Nanobody substitutions against a Chloroflexota response regulator

The starting design was a 113-residue nanobody set against a response regulator from a Chloroflexota bacterium, possibly just one domain of it. All structures and binding effects here were computed, so experiments might show something different.

Target sequence: METSAQARKVVLVVEDDEAIGQLIADAISDEPGYCAIHVAAPAAAIEATKHVTPDVMVVDVRLPGMSGFELYDRLKRDPRTSKVPVLFETASGAEALSEFRRRGIATYIKKPFDLNVVVAYVKRLASGPSAGSPLASARPRRA

Starting nanobody, numbered sequentially rather than by an antibody scheme: QVQLQESGGGLVQPGGSLRLSCAASGTDISIRILGWYRQAPGKERELVASIGKRGGTMYAESVEGRFTISRDNVKNTLYLQMNSLKPEDTAMYYCRDYKSKSWGQGTQVTVSS

Predicted complex (target, then binder):
Amino acid sequence: METSAQARKVVLVVEDDEAIGQLIADAISDEPGYCAIHVAAPAAAIEATKHVTPDVMVVDVRLPGMSGFELYDRLKRDPRTSKVPVLFETASGAEALSEFRRRGIATYIKKPFDLNVVVAYVKRLASGPSAGSPLASARPRRA
Amino acid sequence: QVQLQESGGGLVQPGGSLRLSCAASGTDISIRILGWYRQAPGKERELVASIGKRGGTMYAESVEGRFTISRDNVKNTLYLQMNSLKPEDTAMYYCRDYKSKSWGQGTQVTVSS
């Protein structure tokens, strides 16, 4: 097997539902050049970022003790993680949408999601502008 | 070559149950991420349930608590147990590896009194 350790991207999945978290991590790790780490709580995510700077984070909006939005806000304030792009996942509609809009966040997916879409977002985030959205662009594609 | 064949659909009354099967050949389903999808007349195809390599699952909100995705690695078969069926569950149902570019013929589920 060709070694996949060359230039591997690290994706941190923060999802309190173990079943969903494992499913997302499996799909990302299927992708050549990627590995995924799943943690079930925001505190574990913060702890993990002390040991590795992920290339992308996938963050559930609803998390125990601290919302995915609060985790995002903390990550944005820490220079070690402020540029790590984040893909949100959400089951809820109206209240989550207002928080996305208030923060100008356009990189999110609604549960249940097509795992191809999750992987595609992750790949775009990992290779595109840091802290940006792969589907939300502040610039025209070409002039 | 991987082949996945859906079966087990039919006509049932509201509140009834069906179990759909997805027989696999040419691959070991334990190493795949699989899902059930459905398409009702006039609607977009939607994910119903997924199951991962390590048994993690995800369900559409509309079916959670009523449907159960599972697999039997010995029989190399994916299942969808559908309980408490409602008319809105009427659709053509498909099983698929999440990365597949094509759809099989599916199996029709019709929930009608």
């Amino acid at each position: 097997m060709e070694t996949s350790a060359q230039a591997r991207k690290v994706v941190l999945v923060v999802e309190d539902d173990e079943a969903i978290g494992q499913l997302i991590a499996d799909a990302i790790s299927d992708e050549p050049g990627y590995c995924a780490i799943h943690v079930a709580a925001p505190a574990a995510a913060i702890e993990a970022t002390k040991h590795v700077t992920p290339d992308v984070m996938v963050v559930d909006v609803r998390l125990p003790g601290m919302s995915g939005f609060e985790l995002y806000d903390r990550l944005k304030r820490d220079p070690r993680t402020s540029k790590v792009p984040v893909l949100f996942e959400t089951a809820s509609g109206a209240e989550a949408l207002s928080e996305f809009r208030r923060r100008g966040i356009a990189t999110y997916i609604k549960k249940p999601f097509d795992l191809n879409v999750v992987v595609a977002y992750v790949k775009r985030l990992a290779s595109g502008p840091s802290a940006g959205s792969p589907l939300a662009s502040a610039r025209p594609r070409r002039a | 070559q991987v082949q996945l064949q859906e079966s087990g659909g039919g006509l049932v009354q509201p509140g009834g149950s069906l179990r759909l099967s997805c027989a696999a050949s040419g691959t070991d389903i334990s190493i795949r991420i699989l899902g059930w999808y459905r398409q009702a007349p006039g609607k977009e195809r939607e994910l119903v349930a997924s199951i991962g390599k390590r048994g993690g699952t995800m369900y559409a909100e509309s079916v959670e608590g009523r449907f159960t995705i599972s697999r039997d690695n010995v029989k190399n078969t994916l299942y969808l147990q559908m309980n408490s069926l409602k008319p809105e569950d009427t659709a053509m149902y498909y099983c698929r590896d999440y990365k597949s570019k094509s759809w099989g013929q599916g199996t029709q589920v019709t929930v009608s009194s």

CDR2 covered much of the site. Its Lys53 and Arg54 formed salt bridges with target Asp30 and Asp26, respectively, Ser50 rested against target Leu23, and Met58 lay over target Ile20, Leu23, Pro112 and Phe113. Ile33 in CDR1 met target Asp26 and Ala27. Tyr98 in CDR3 lay against target Ala27, Leu115 and Asn116, with hydrogen bonds to Ala27, Asp30 and Asn116. Every substitution below was in the nanobody, and each variant was built on and compared with the running best.

1. Changing lysine 53 to phenylalanine left computed binding about the same. The salt bridge to target Asp30 gave way to ring contact with Asp26, while the backbone hydrogen bond to Asp26 stayed and binder Gly56 gained one to target Gln22. The gains and loss may have cancelled, and the starting design remained the running best.

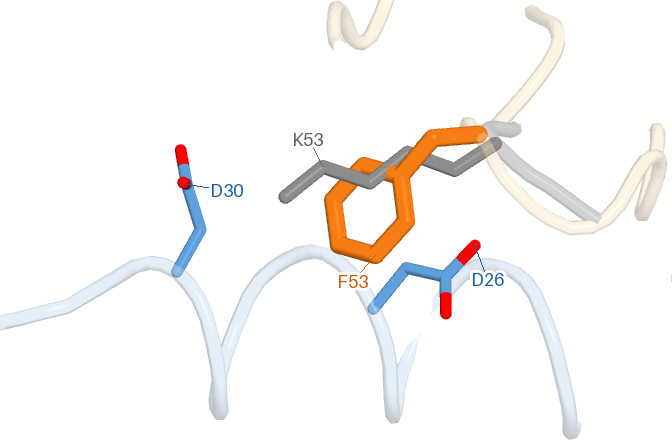
Lysine 53 to phenylalanine, with the old side chain in gray, the new one in orange and target Asp26 and Asp30 in blue. Each close-up shows one of several predicted models, with close polar atoms joined by dashes; the description keeps to bonds found in a majority of the models.

2. Glycine 56 to leucine with threonine 57 to serine made little difference to the calculation and was not kept. Leu56 reached target Glu18, Ala19 and Gln22, and binder Arg96 paired with target Asp114. However, binder Lys53 lost its backbone bond to target Asp26, and Met58 traded target Pro112 for Leu115.

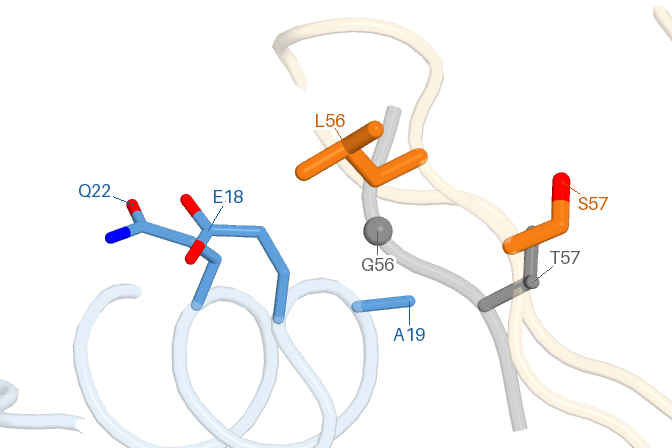
Glycine 56 to leucine and threonine 57 to serine, with target Glu18, Ala19 and Gln22.

3. Lysine 99 to tyrosine made the nanobody far less likely to bind, by the model. Lys99 had only grazed target Asp30, Glu31 and Asn116, and the variant could not be placed reliably. Positive charge near those acids may have mattered even without close contact.

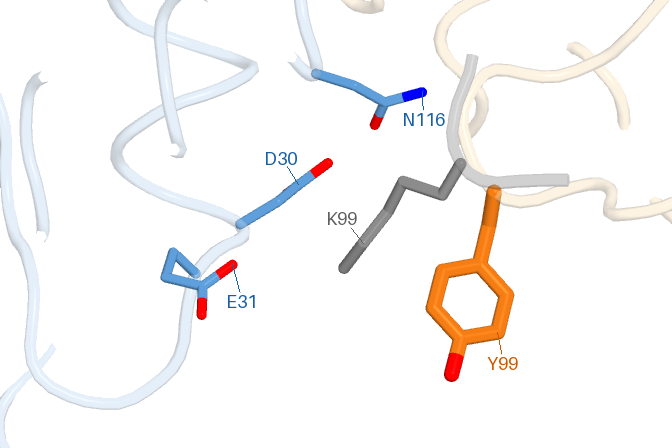
Lysine 99 to tyrosine, with target Asp30, Glu31 and Asn116.

4. Serine 50 to glutamate plus tyrosine 59 to asparagine was strongly disfavored by the calculation. Position 50 left target Leu23 for Leu115 and hydrogen-bonded to its backbone, but brought a negative charge close to target Asp114. Repulsion plausibly outweighed that bond and a new salt bridge from binder Arg96 to Asp114. Position 59 stayed peripheral, though its effect was not isolated.

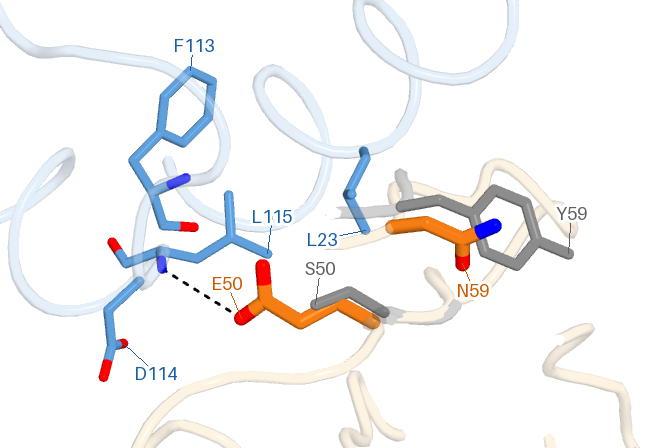
Serine 50 to glutamate and tyrosine 59 to asparagine, with target Leu23, Phe113, Asp114 and Leu115.

5. With serine 50 to lysine and tyrosine 98 to leucine, computed binding went down sharply. Lys50 touched target Leu115 instead of Leu23. Leu98 held on to target Leu115 and Asn116 but, having no hydroxyl, lost the hydrogen bonds to Ala27 and Asp30. Either change could have been responsible, and a new salt bridge from binder Lys99 to target Glu31 did not compensate.

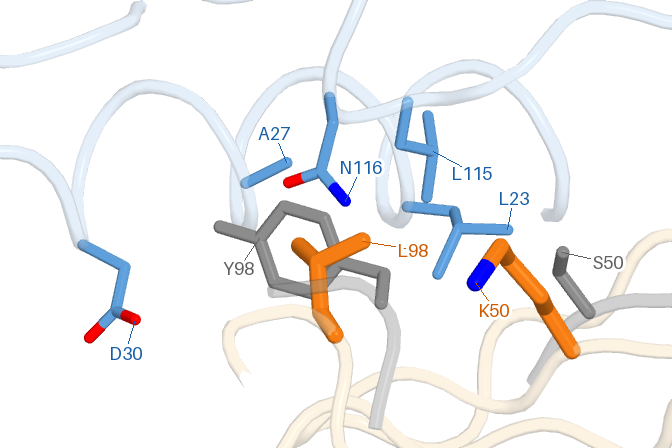
Serine 50 to lysine and tyrosine 98 to leucine, with target Leu23, Ala27, Asp30, Leu115 and Asn116.

6. Methionine 58 to glutamine was favored by the calculation and became the running best. Gln58 gave up target Ile20, stayed against Leu23, Pro112 and Phe113, and added a hydrogen bond to the Phe113 backbone. Binder Thr57 also gained a backbone-to-backbone bond with target Ala19. Glutamine has roughly methionine's reach, and its amide probably suited a loop with backbone groups free to pair.

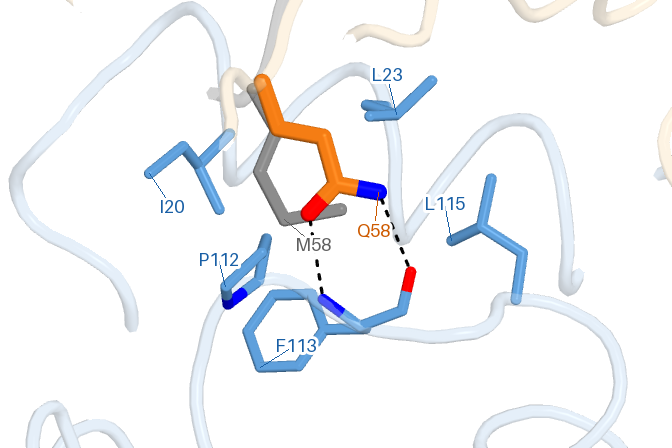
Methionine 58 to glutamine, with target Ile20, Leu23, Pro112, Phe113 and Leu115.

7. The variant carrying isoleucine 33 to valine and lysine 53 to isoleucine was expected to be a weaker binder. Val33 kept the same neighbors, but Ile53 lost the salt bridge to target Asp30. Hydrogen bonds from binder Tyr98 to Asp30 and from binder Thr57 to target Ala19 also disappeared, apparently outweighing gains elsewhere.

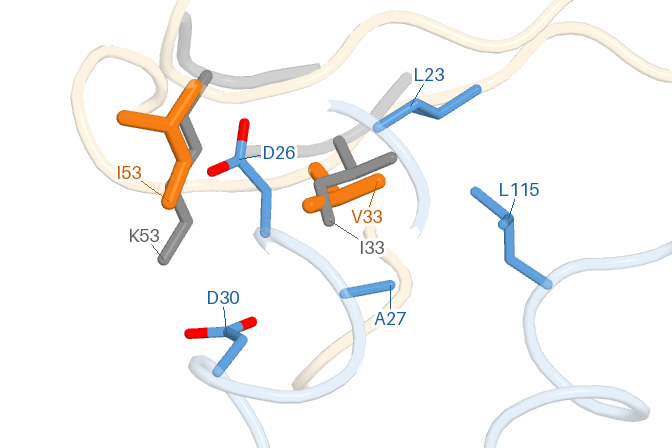
Isoleucine 33 to valine and lysine 53 to isoleucine, with target Leu23, Asp26, Ala27 and Asp30.

8. Lysine 53 to phenylalanine together with arginine 54 to histidine raised computed binding, and both were carried forward. Phe53 lay across target Asp26 and Asp30, while His54 touched target Gln22 and Asp26 and hydrogen-bonded to the latter. The salt bridges went, but the backbone bonds to Asp26 survived, suggesting that close fit could replace charge pairing here. Phe53 alone had been neutral in the starting design, so the gain may have needed His54 or the newer background.

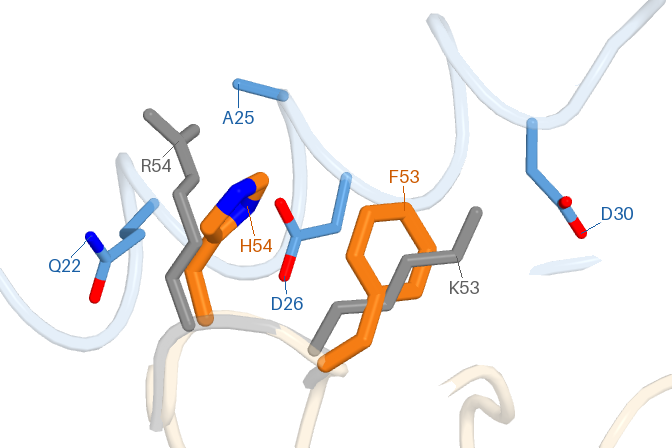
Lysine 53 to phenylalanine and arginine 54 to histidine, with target Gln22, Ala25, Asp26 and Asp30.

9. Glycine 52 to asparagine with glycine 56 to methionine was much less likely to bind, by the model. The glycines had skimmed the target helix around Leu23, and no dependable arrangement emerged for the variant. Since position 56 had tolerated leucine, crowding or backbone strain at 52 was a reasonable but unproven suspect.

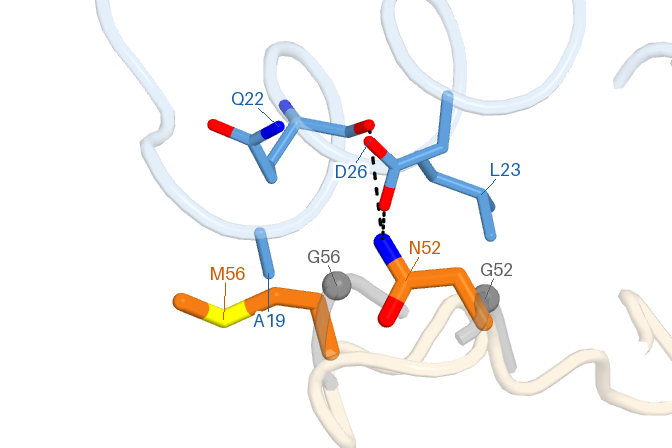
Glycine 52 to asparagine and glycine 56 to methionine, with target Ala19, Gln22, Leu23 and Asp26.

10. Serine 50 to aspartate sent computed binding far down. Asp50 kept contact with target Leu23 and added Leu115, while binder Tyr98 lost hydrogen bonds to target Asp30 and Asn116. Shielding a larger, charged group from water beside leucines was probably costly, which also fit the glutamate and lysine variants.

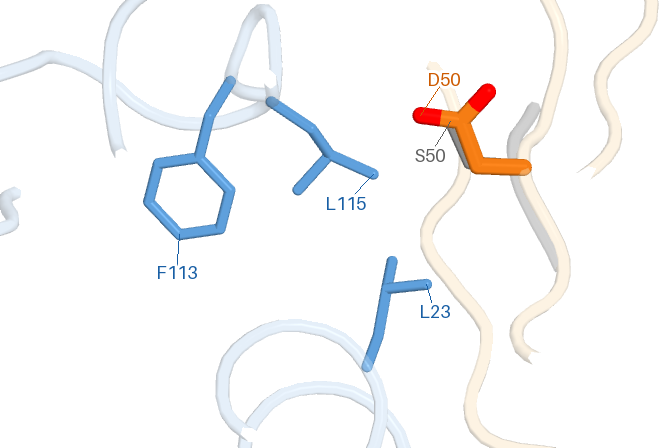
Serine 50 to aspartate, with target Leu23, Phe113 and Leu115.

11. Isoleucine 33 to tyrosine plus glycine 52 to arginine was heavily disfavored by the calculation. Both original residues had been near target Asp26, and the replacements may have been too bulky there. The predicted complex was too uncertain for contacts to settle it.

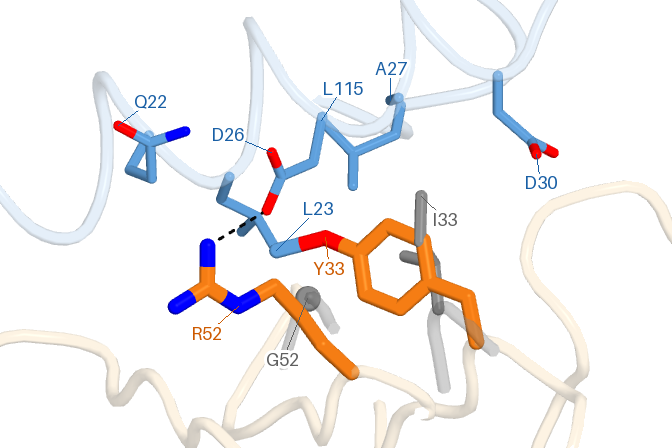
Isoleucine 33 to tyrosine and glycine 52 to arginine, with target Gln22, Leu23, Asp26, Ala27 and Asp30.

12. Isoleucine 33 to leucine with threonine 57 to phenylalanine was more likely to bind, by the model, and became the running best. Leu33 retained target Asp26 and Ala27 and also reached Leu115. Phe57 kept the backbone bond to target Ala19 and now rested against it. Binder Tyr37, Leu47 and Arg96 gained contacts with target Asp114, Phe113 and Asn116, respectively, although Tyr98 lost its bond to target Asp30. Better nonpolar fit was a likely reason, but neither substitution was tested alone.

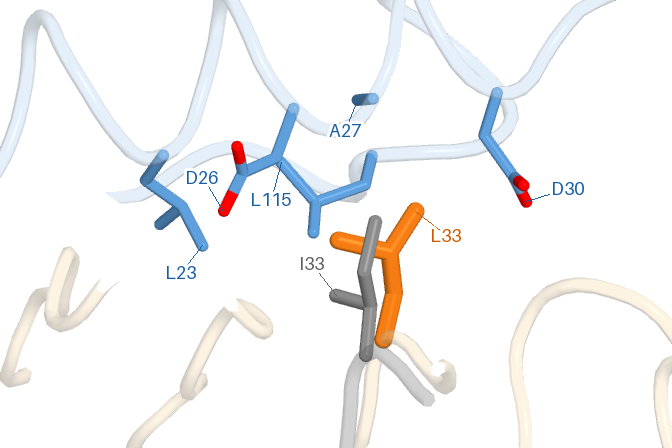
Isoleucine 33 to leucine, with target Leu23, Asp26, Ala27, Asp30 and Leu115.

13. Serine 50 to lysine and phenylalanine 57 to isoleucine gave what was expected to be a far weaker binder. The old residues had met target Leu23 and Ala19, but the new complex was too uncertain to read. The result matched the other charged replacements at 50, though losing the ring at 57 may have contributed.

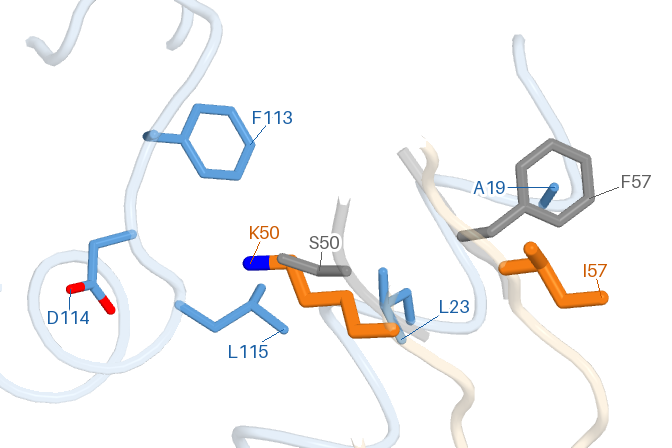
Serine 50 to lysine and phenylalanine 57 to isoleucine, with target Ala19, Leu23, Phe113, Asp114 and Leu115.

14. After serine 30 to arginine and glutamine 58 to methionine, computed binding fell steeply. Binder position 30 had no lasting target contact in either form. Met58 regained target Ile20 but lost the hydrogen bond to the Phe113 backbone. Given variant 6, that loss probably mattered, although an effect of Arg30 could not be excluded.

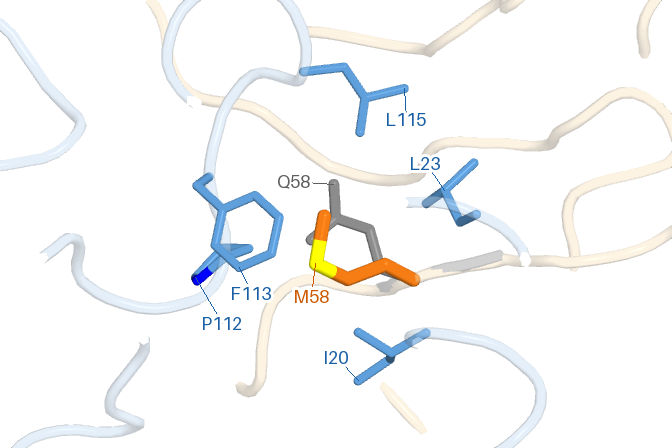
Glutamine 58 to methionine, with target Ile20, Leu23, Pro112, Phe113 and Leu115.

15. Phenylalanine 53 to leucine was disfavored by the calculation. Leu53 preserved the contacts with target Asp26 but no longer reached Asp30, suggesting that the broad ring covered this helix face better. Binder Tyr98 recovered its bond to Asp30, while Arg96 lost its bond to target Asn116.

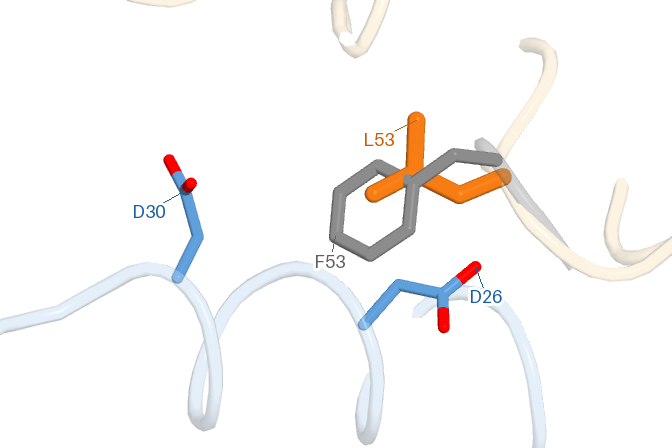
Phenylalanine 53 to leucine, with target Asp26 and Asp30.

16. Leucine 33 to arginine made binding much less likely, by the model. Arg33 stayed against target Ala27 and Leu115 and exchanged contact with Asp26 for a salt bridge to Asp30. Meanwhile, binder Phe53 and Lys99 both lost their hold on Asp30, and Arg96 lost its bond to target Asn116. The arginine seemed to displace existing partners of that acid.

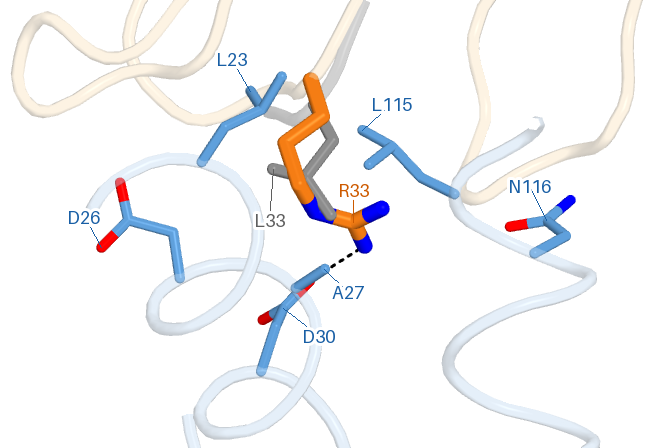
Leucine 33 to arginine, with target Asp26, Ala27, Asp30, Leu115 and Asn116.

17. Leucine 33 to isoleucine with glycine 56 to phenylalanine lowered computed binding greatly. Leu33 had linked target Asp26, Ala27 and Leu115, but the variant gave no trustworthy structure for comparison. Earlier designs had accommodated Ile33, so a rigid ring at 56 was the likelier problem, though this was not isolated.

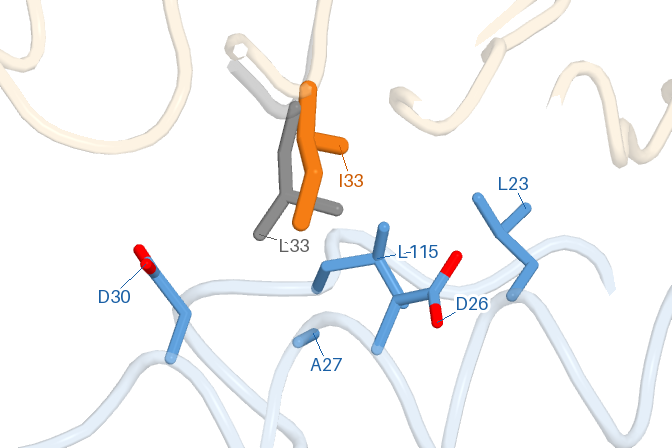
Leucine 33 to isoleucine, with target Leu23, Asp26, Ala27, Asp30 and Leu115.

The overall best was variant 12, which differed from the start by Leu33, Phe53, His54, Phe57 and Gln58. Its interface was predicted with confidence, and it was expected to be a far stronger binder than the starting design.

Final nanobody: QVQLQESGGGLVQPGGSLRLSCAASGTDISIRLLGWYRQAPGKERELVASIGFHGGFQYAESVEGRFTISRDNVKNTLYLQMNSLKPEDTAMYYCRDYKSKSWGQGTQVTVSS

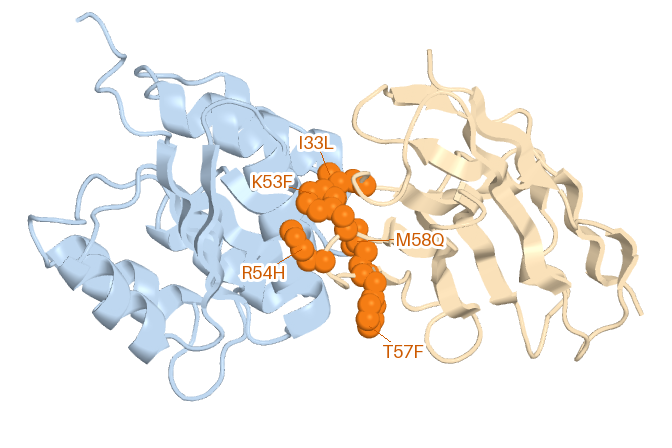
The whole final complex, with the target in pale blue, the binder in pale orange and side chains that differ from the start as orange spheres.

For this target, the predictions favored close fit and hydrogen bonding across the helix from Ala19 to Asp30 and the stretch from Pro112 to Asn116. On the binder, the clearest preferences were glutamine at 58 to bond with the target Phe113 backbone, small neutral serine at 50 beside target Leu23, phenylalanine over leucine at 53, and lysine over tyrosine at 99 near target Asp30. Leucine at 33, histidine at 54 and phenylalanine at 57 were favored as members of pairs, while Tyr37, Leu47, Arg96 and Tyr98 completed the interface.

The calculations argued against charge at 50, arginine at 33 and, less certainly, replacing Gly52 or Tyr98. Bulk at 56 brought no predicted benefit in any pairing tried. Although the site was acidic, an extra salt bridge was no guarantee of better computed binding, particularly when existing contacts were lost with it.